The binder covers a patch of beta strands and neighbouring loops on a 6-Cys domain of gametocyte surface protein P230, from Plasmodium falciparum. Aromatic and aliphatic side chains give this surface a largely hydrophobic character, with acidic, basic and other polar groups among them.

The target sequence is: EIHGCDFTGKYSHLFTYSKKPLPNDDDICNVTIGNNTFSGFACLSHFELKPNNCFSSVYDYNEANKVKKLFDLSTKVELDHIKQNTSGYTLSYIIFNKESTKLKFSCTCSSNYSNYTIRITFDPNYIIPEPQ

The starting design is a helical minibinder of 81 residues: MKKLYKYKNQKLMLQMEIVLIDLDFEEAFEELDKANTEEEYFKVFESYRDKVAKRAKKNGEEDLFKEYDKALKEFRESLKQ

Computed backbone of the complex, before any changes:
Amino acid sequence: EIHGCDFTGKYSHLFTYSKKPLPNDDDICNVTIGNNTFSGFACLSHFELKPNNCFSSVYDYNEANKVKKLFDLSTKVELDHIKQNTSGYTLSYIIFNKESTKLKFSCTCSSNYSNYTIRITFDPNYIIPEPQ
Amino acid sequence: MKKLYKYKNQKLMLQMEIVLIDLDFEEAFEELDKANTEEEYFKVFESYRDKVAKRAKKNGEEDLFKEYDKALKEFRESLKQ
């Protein structure tokens, strides 16, 4: 399970939050994670990532959503993209390892008519409860 | 998937789970929900290998099987460590 946001509506089995895009709809998916928590979001390939190349660049919540390179905020992070040609989506994922600084940042999956934002709060002391 | 595993194996499992969803193998997730160890997860993914190959070929989506099989082989190797 990914502690993140499926903005395609197709992967509800895989994400803690899932919503099919609708015209004239905006939403914010809030996620709190700690170290070694697999997080990310799925965005339809015809939607635009804002900032471009997220999560490499993000809106830094603590500086009035200025665009920052994530590696300027943390050197203890892994990020990548998984692109699936037949499904028409991009998955951007992120995981922190041994980061000690609290961070809050966001990225938006945007179209001409809808904006879906993942807002991540990273807390090094946060432990995600596991369901049984 | 309800348990957290090593993050390297979570990525491999995610890759295979995406293929299972894209090829409409919804029943696989009932079996995955019952798994409690990485080895049990591997056995489920392995049991779908031939079904994935057949459906991907039927759909003209053979690249999905190549991705699935590659992730499956990497997952098998990861379990030996």

Every structure and every change in binding described here is a computed prediction, and none is a measurement.

Helix 1 of the binder supplies most of the starting interface. Its Tyr7 rests on target Ile95, its Gln10 on target Phe38, and its Leu14, Glu17, Ile18 and Ile21 continue the contact stripe. Binder Lys11 and Asp22 form salt bridges with target Asp80 and Lys10, respectively, while Phe29 in helix 2 meets target His13. Each trial makes one or two swaps in the best binder so far, called the incumbent.

Trial 1 combines E17Q and L79I. Binder Glu17 lies against target Leu14, while Leu79, in helix 4, has no lasting contact with the target. The pair is worth a look, because it slightly improves predicted binding, and both swaps enter the incumbent. Gln17 keeps the same partner and Ile79 finds none. A neutral amide may sit beside a leucine more comfortably than a carboxylate does, but the effects of the two swaps cannot be separated.

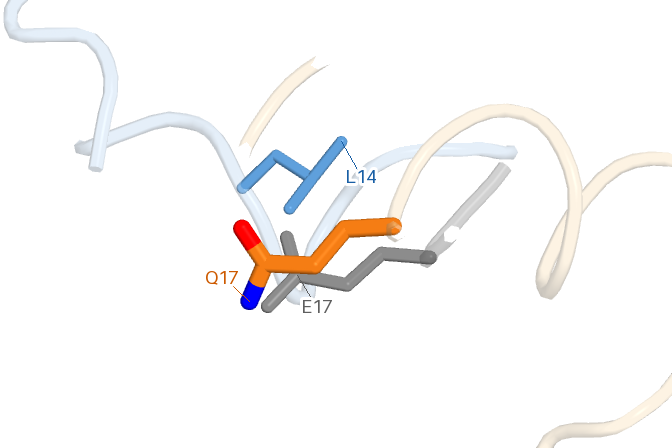
E17Q beside target Leu14, with the old side chain in gray, the new one in orange and the target residue in blue. Dashes in these pictures mark polar contacts in a single prediction; a bond that most other predictions lack is treated as absent in the text.

Trial 2 makes K11I. Binder Lys11 leans on target Phe38 and Tyr93 and pairs its charge with target Asp80. Probably, K11I leaves the binder holding the target about as tightly, by prediction, so the incumbent stays. Isoleucine retains both aromatic contacts but loses the salt bridge. The binder also shifts, bringing its Leu4 against target Glu78 and Asn97, which may offset the loss.

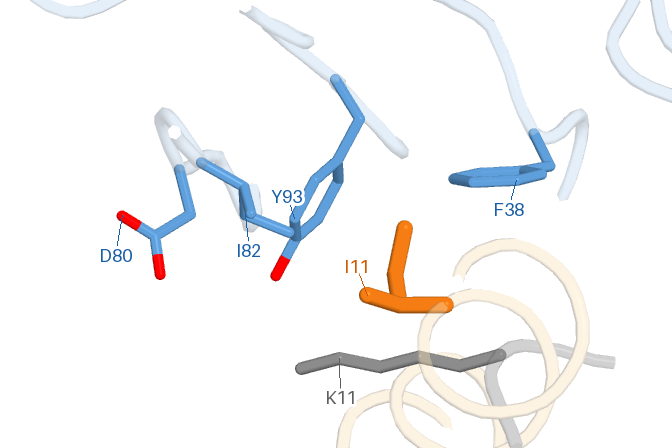
K11I among target Phe38, Asp80, Ile82 and Tyr93.

Trial 3 combines Q15K and E26Y. Binder Gln15, in helix 1, has no regular partner on the target, and Glu26, in helix 2, hydrogen-bonds to target His13. The sequence containing both is predicted to bind with much the same tightness and is set aside. Lys15 stays unengaged, while Tyr26 rests against the histidine, perhaps trading a hydrogen bond for ring packing of similar value.

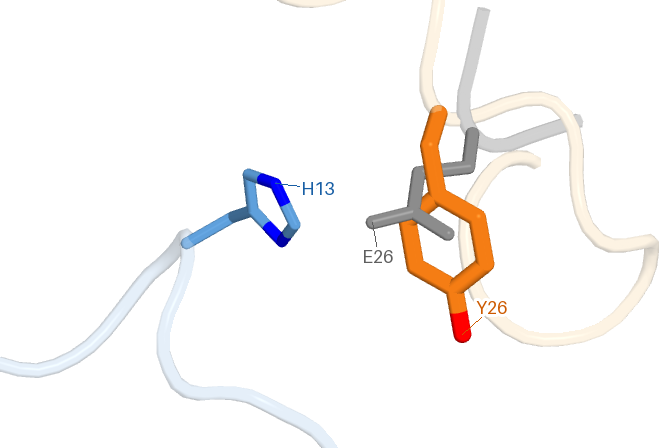
E26Y beside target His13.

Trial 4 makes Y7V. Binder Tyr7 touches target Phe38, Glu78 and Ile95 and hydrogen-bonds to that glutamate. The Y7V variant, set against the incumbent, is a stronger predicted binder and takes its place. Val7 sits against target Asn36, Phe38 and Ile95. Since the gain comes despite a lost hydrogen bond, a compact nonpolar side chain seems to fit here better than a large ring.

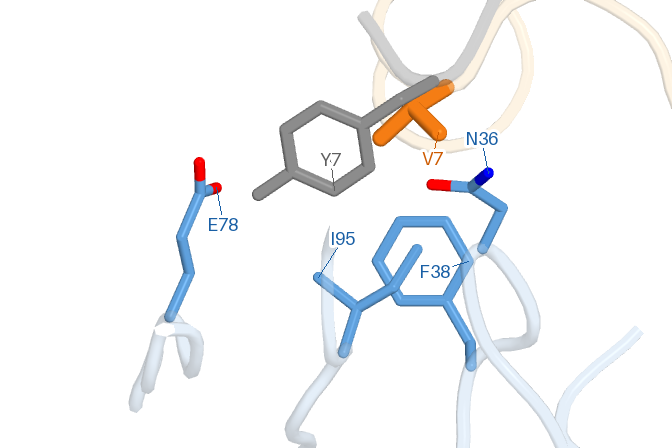
Y7V among target Asn36, Phe38, Glu78 and Ile95.

Trial 5 makes K66E, reversing a charge in helix 4 at a residue with no persistent target contact. Predicted affinity is compromised, and the swap is dropped. Glu66 does not engage the target either, though binder Val7 and Gln10 both lose touch with target Phe38. The effect may be indirect, since nothing at the swapped position explains it.

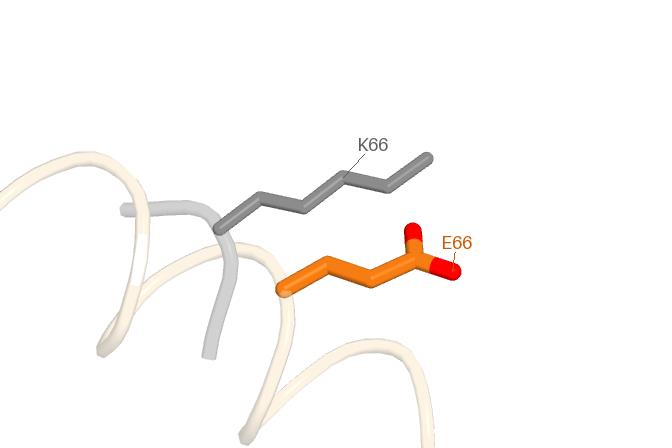
K66E, with no target residue near enough to be drawn.

Trial 6 combines E26Y and K80N. Binder Glu26 now only grazes target His13, and Lys80, in helix 4, has no stable target partner. The pair is worth a look, because it hardly moves predicted binding, and the incumbent stands. Tyr26 settles onto the histidine, and binder Asn80 remains off the interface. Fuller contact with this histidine apparently need not bring a net gain.

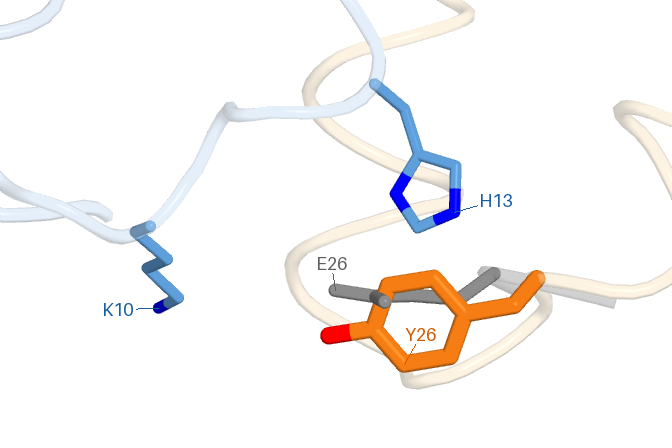
E26Y near target Lys10 and His13.

Trial 7 combines two loop swaps, K3H and E61H. Binder Lys3 brushes target Glu130, while Glu61 touches and hydrogen-bonds to target Thr86. The pair probably leaves binding just about as tight in the model, and neither swap is kept. His3 is equally marginal, and His61 keeps the threonine contact without the hydrogen bond. These peripheral interactions may contribute little.

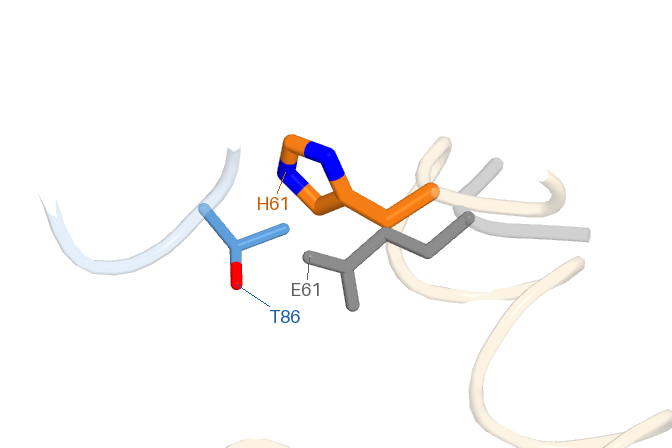
E61H beside target Thr86.

Trial 8 combines Q15K and I21V, both in helix 1. Binder Gln15 makes no sustained contact, whereas Ile21 lies against target Lys10, Tyr11 and Leu14. The sequence containing both is predicted to bind more tightly and becomes the incumbent. Lys15 just reaches target Tyr93, and Val21 touches only target Tyr11. A smaller residue at 21 may let the helix seat better, but neither swap is tested alone, so the credit belongs to the pair.

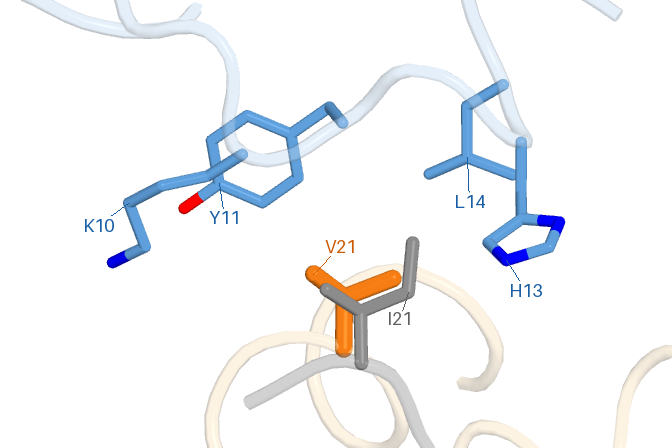
I21V among target Lys10, Tyr11, His13 and Leu14.

Trial 9 combines K11I and E26Y. In this incumbent, Lys11 rests on target Phe38 and forms salt bridges with both target Glu78 and Asp80, while Glu26 touches and hydrogen-bonds to target His13. Set against the incumbent, the variant is a weaker predicted binder and is discarded. Ile11 meets target Phe38 and Tyr93, and Tyr26 lies on the histidine. Removing the lysine now breaks an interaction with target Glu78 as well as Asp80, which could explain the difference from trial 2.

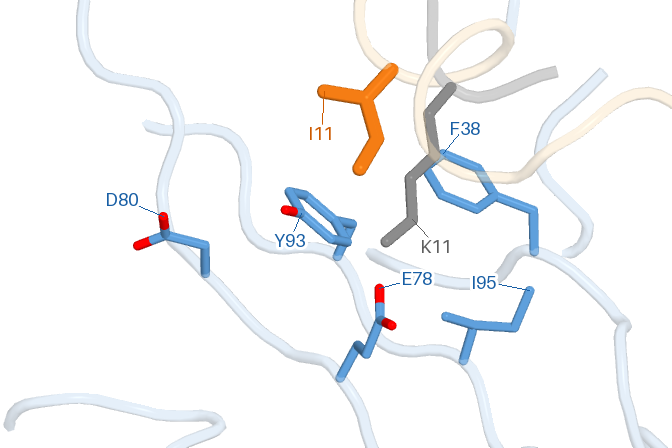
K11I among target Phe38, Glu78, Asp80, Tyr93 and Ile95.

Trial 10 makes E26Y alone, again replacing the glutamate that touches and hydrogen-bonds to target His13. Predicted affinity is essentially unaltered, and Glu26 stays. The tyrosine keeps the packing and gives up the hydrogen bond, apparently an even exchange. This points to K11I as the source of the loss in trial 9.

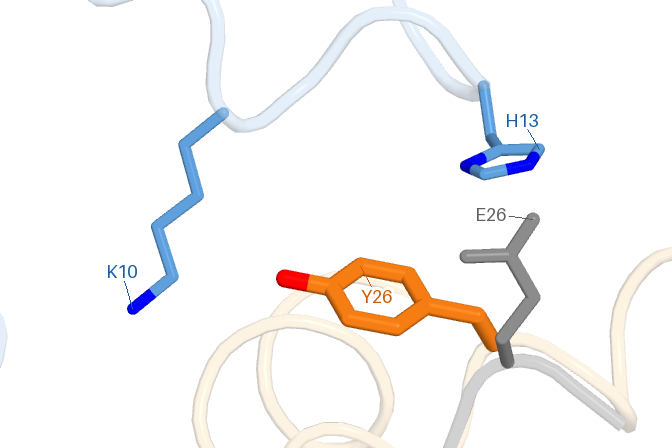
E26Y with target Lys10 and His13.

Trial 11 makes Q17K, where binder Gln17 rests on target Leu14. The swap is worth a look, because it impairs predicted binding, and it is not retained. Lys17 touches the same leucine, so the contacts offer no direct explanation. Taken with trial 1, the result suggests that this hydrophobic neighbour prefers a neutral side chain to either charge.

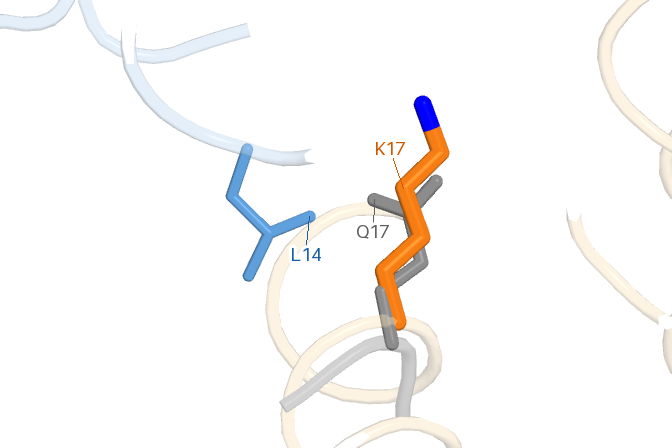
Q17K beside target Leu14.

Trial 12 combines K11I and S78E. Binder Lys11 has its contacts with target Phe38, Glu78 and Asp80, while binder Ser78, in helix 4, has none that persist. Probably, the pair leaves the binder gripping less tightly, as modelled, and the incumbent remains. The binder shifts, with Ile11 against target Phe38, Ile82 and Tyr93 and the new glutamate unengaged. Extra hydrophobic contact seems not to repay the lost salt bridges, although S78E may also contribute.

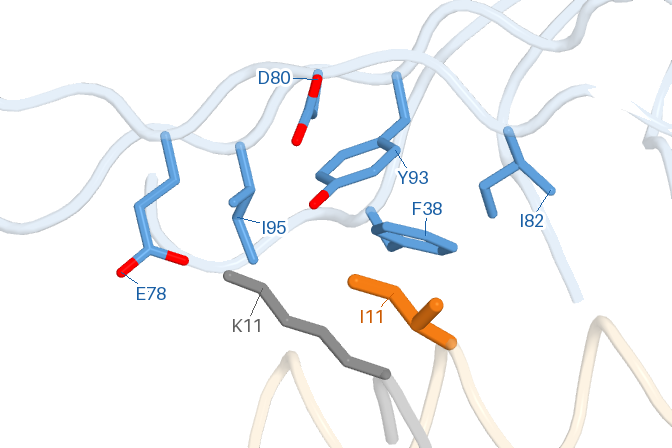
K11I with target Phe38, Glu78, Asp80, Ile82, Tyr93 and Ile95.

Trial 13 combines K3L and E26Y. Binder Lys3 has no consistent target partner here, and Glu26 touches and hydrogen-bonds to target His13. The sequence containing both is predicted to bind more loosely and is dropped. Leu3 skims target Thr37 and Glu130, while Tyr26 again lies on the histidine. Because E26Y alone changes little, K3L is the likely cause, though such faint contacts do not show why.

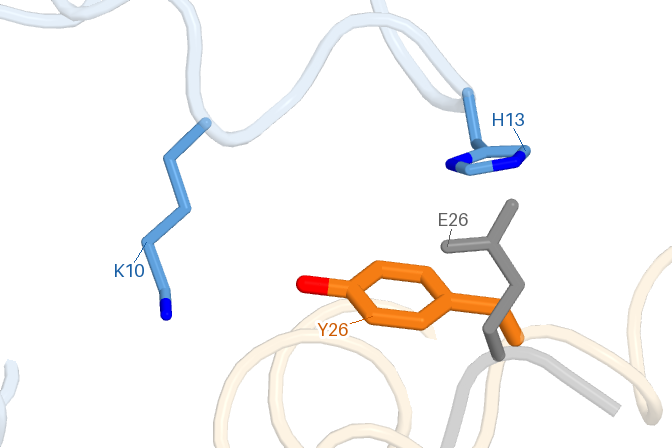
E26Y alongside target Lys10 and His13.

Trial 14 combines K11L and V21W. Binder Lys11 touches target Phe38 and bridges to the acidic pair, and Val21 rests on target Tyr11. This variant is computed to be a far weaker binder than the incumbent and is rejected. Leu11 meets target Phe38 and Tyr93 but cannot form salt bridges. Trp21 lies against target Tyr11 and His13 and hydrogen-bonds to the backbone of target Lys10. The binder shifts, plausibly because the bulky indole displaces the helix, but each swap's share of the loss is unknown.

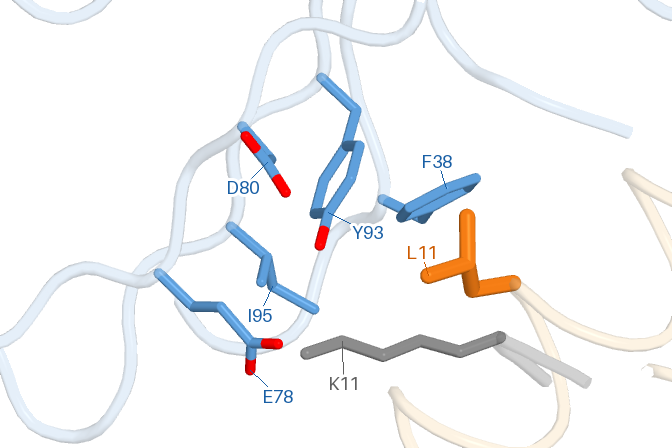
K11L among target Phe38, Glu78, Asp80, Tyr93 and Ile95.

Trial 15 makes Q10R, where binder Gln10 lies on target Phe38. Expected affinity is about unaltered, so the glutamine stays. Arg10 preserves the ring contact and adds a hydrogen bond to the backbone of target Asn36. An exposed hydrogen bond often just replaces one to water, which may be why it adds so little.

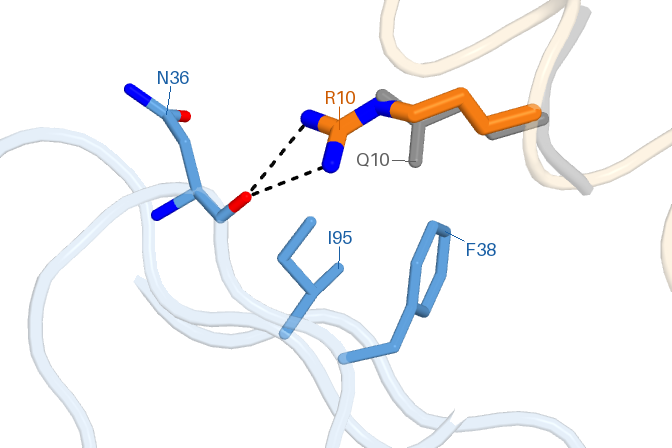
Q10R near target Asn36, Phe38 and Ile95.

Trial 16 makes I18W. Binder Ile18 nestles against Ile82 and Leu91 on the target's strands. The swap is worth a look, because it severely impairs predicted binding, and the isoleucine is kept. Trp18 reaches target Tyr11, Leu14, Phe15, Tyr89 and Leu91. Meanwhile binder Lys11 loses its salt bridge to target Asp80, and binder Leu14 leaves target Tyr93. The large ring probably wins its contacts at the expense of the fit along the rest of the helix.

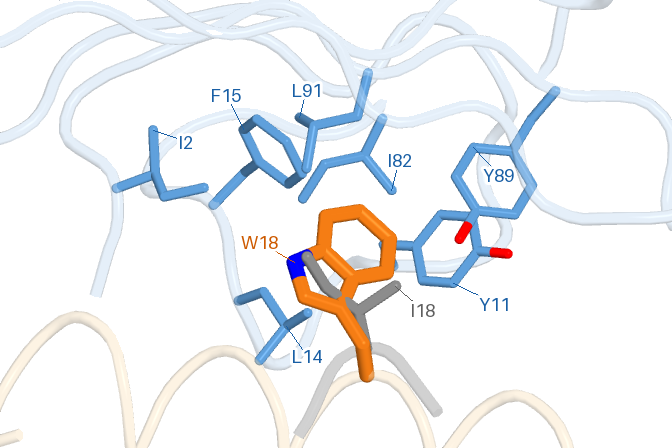
I18W among target Ile2, Tyr11, Leu14, Phe15, Ile82, Tyr89 and Leu91.

Trial 17 makes K11Y, replacing the lysine that touches target Phe38 and pairs with target Glu78 and Asp80. Probably, K11Y leaves the binder holding less tightly, according to the prediction, and it is not adopted. The new tyrosine lies against target Phe38 and Tyr93 and hydrogen-bonds to target Asp80 and Tyr93. These interactions appear to be an incomplete substitute for a positive charge beside the carboxylates.

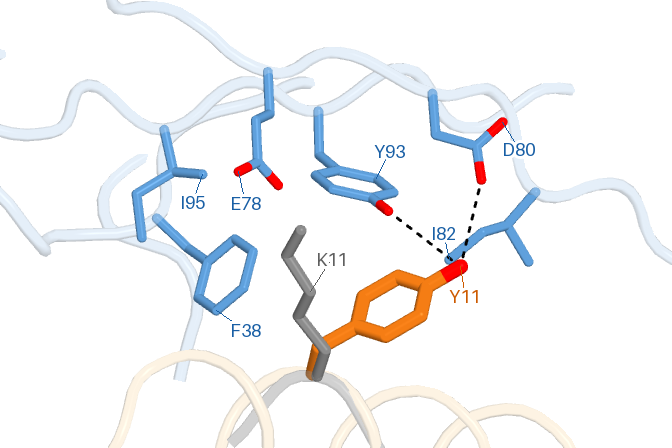
K11Y among target Phe38, Glu78, Asp80, Ile82, Tyr93 and Ile95.

The best design overall is the incumbent from trial 8, carrying Y7V, Q15K, E17Q, I21V and L79I. It is predicted to bind far better than the starting design, with moderate confidence in the modelled interface.

Its sequence is: MKKLYKVKNQKLMLKMQIVLVDLDFEEAFEELDKANTEEEYFKVFESYRDKVAKRAKKNGEEDLFKEYDKALKEFRESIKQ

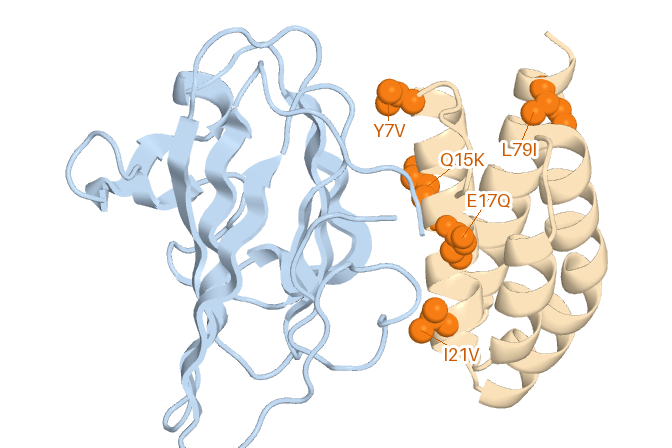
The whole final complex, with the target in pale blue, the binder in pale orange and the side chains that differ from the start as orange spheres.

Against this target, the predictions favor a helix that presents a stripe of modestly sized hydrophobic side chains. Binder Val7 sits on target Ile95, binder Leu14 on target Ile2, Phe38 and Tyr93, binder Ile18 on target Ile82 and Leu91, and binder Val21 on target Tyr11. Alongside this stripe, they favor a neutral glutamine at 17 and a lysine at 11 to meet target Glu78 and Asp80. Binder Asp22 pairs with target Lys10 and Lys83, and binder Phe29 covers target His13 and Leu14, though no swap tests these two or binder Leu14. Binder position 10 accepts glutamine or arginine, and position 26 glutamate or tyrosine.

The predictions argue against tryptophan at binder position 18 and possibly 21, against lysine at 17, and against replacing Lys11 once it reaches both acidic residues. They also disfavor K3L and K66E, outside the main interface. Above all, they favor compact side chains and matched charges over bulk added merely to touch more of the target.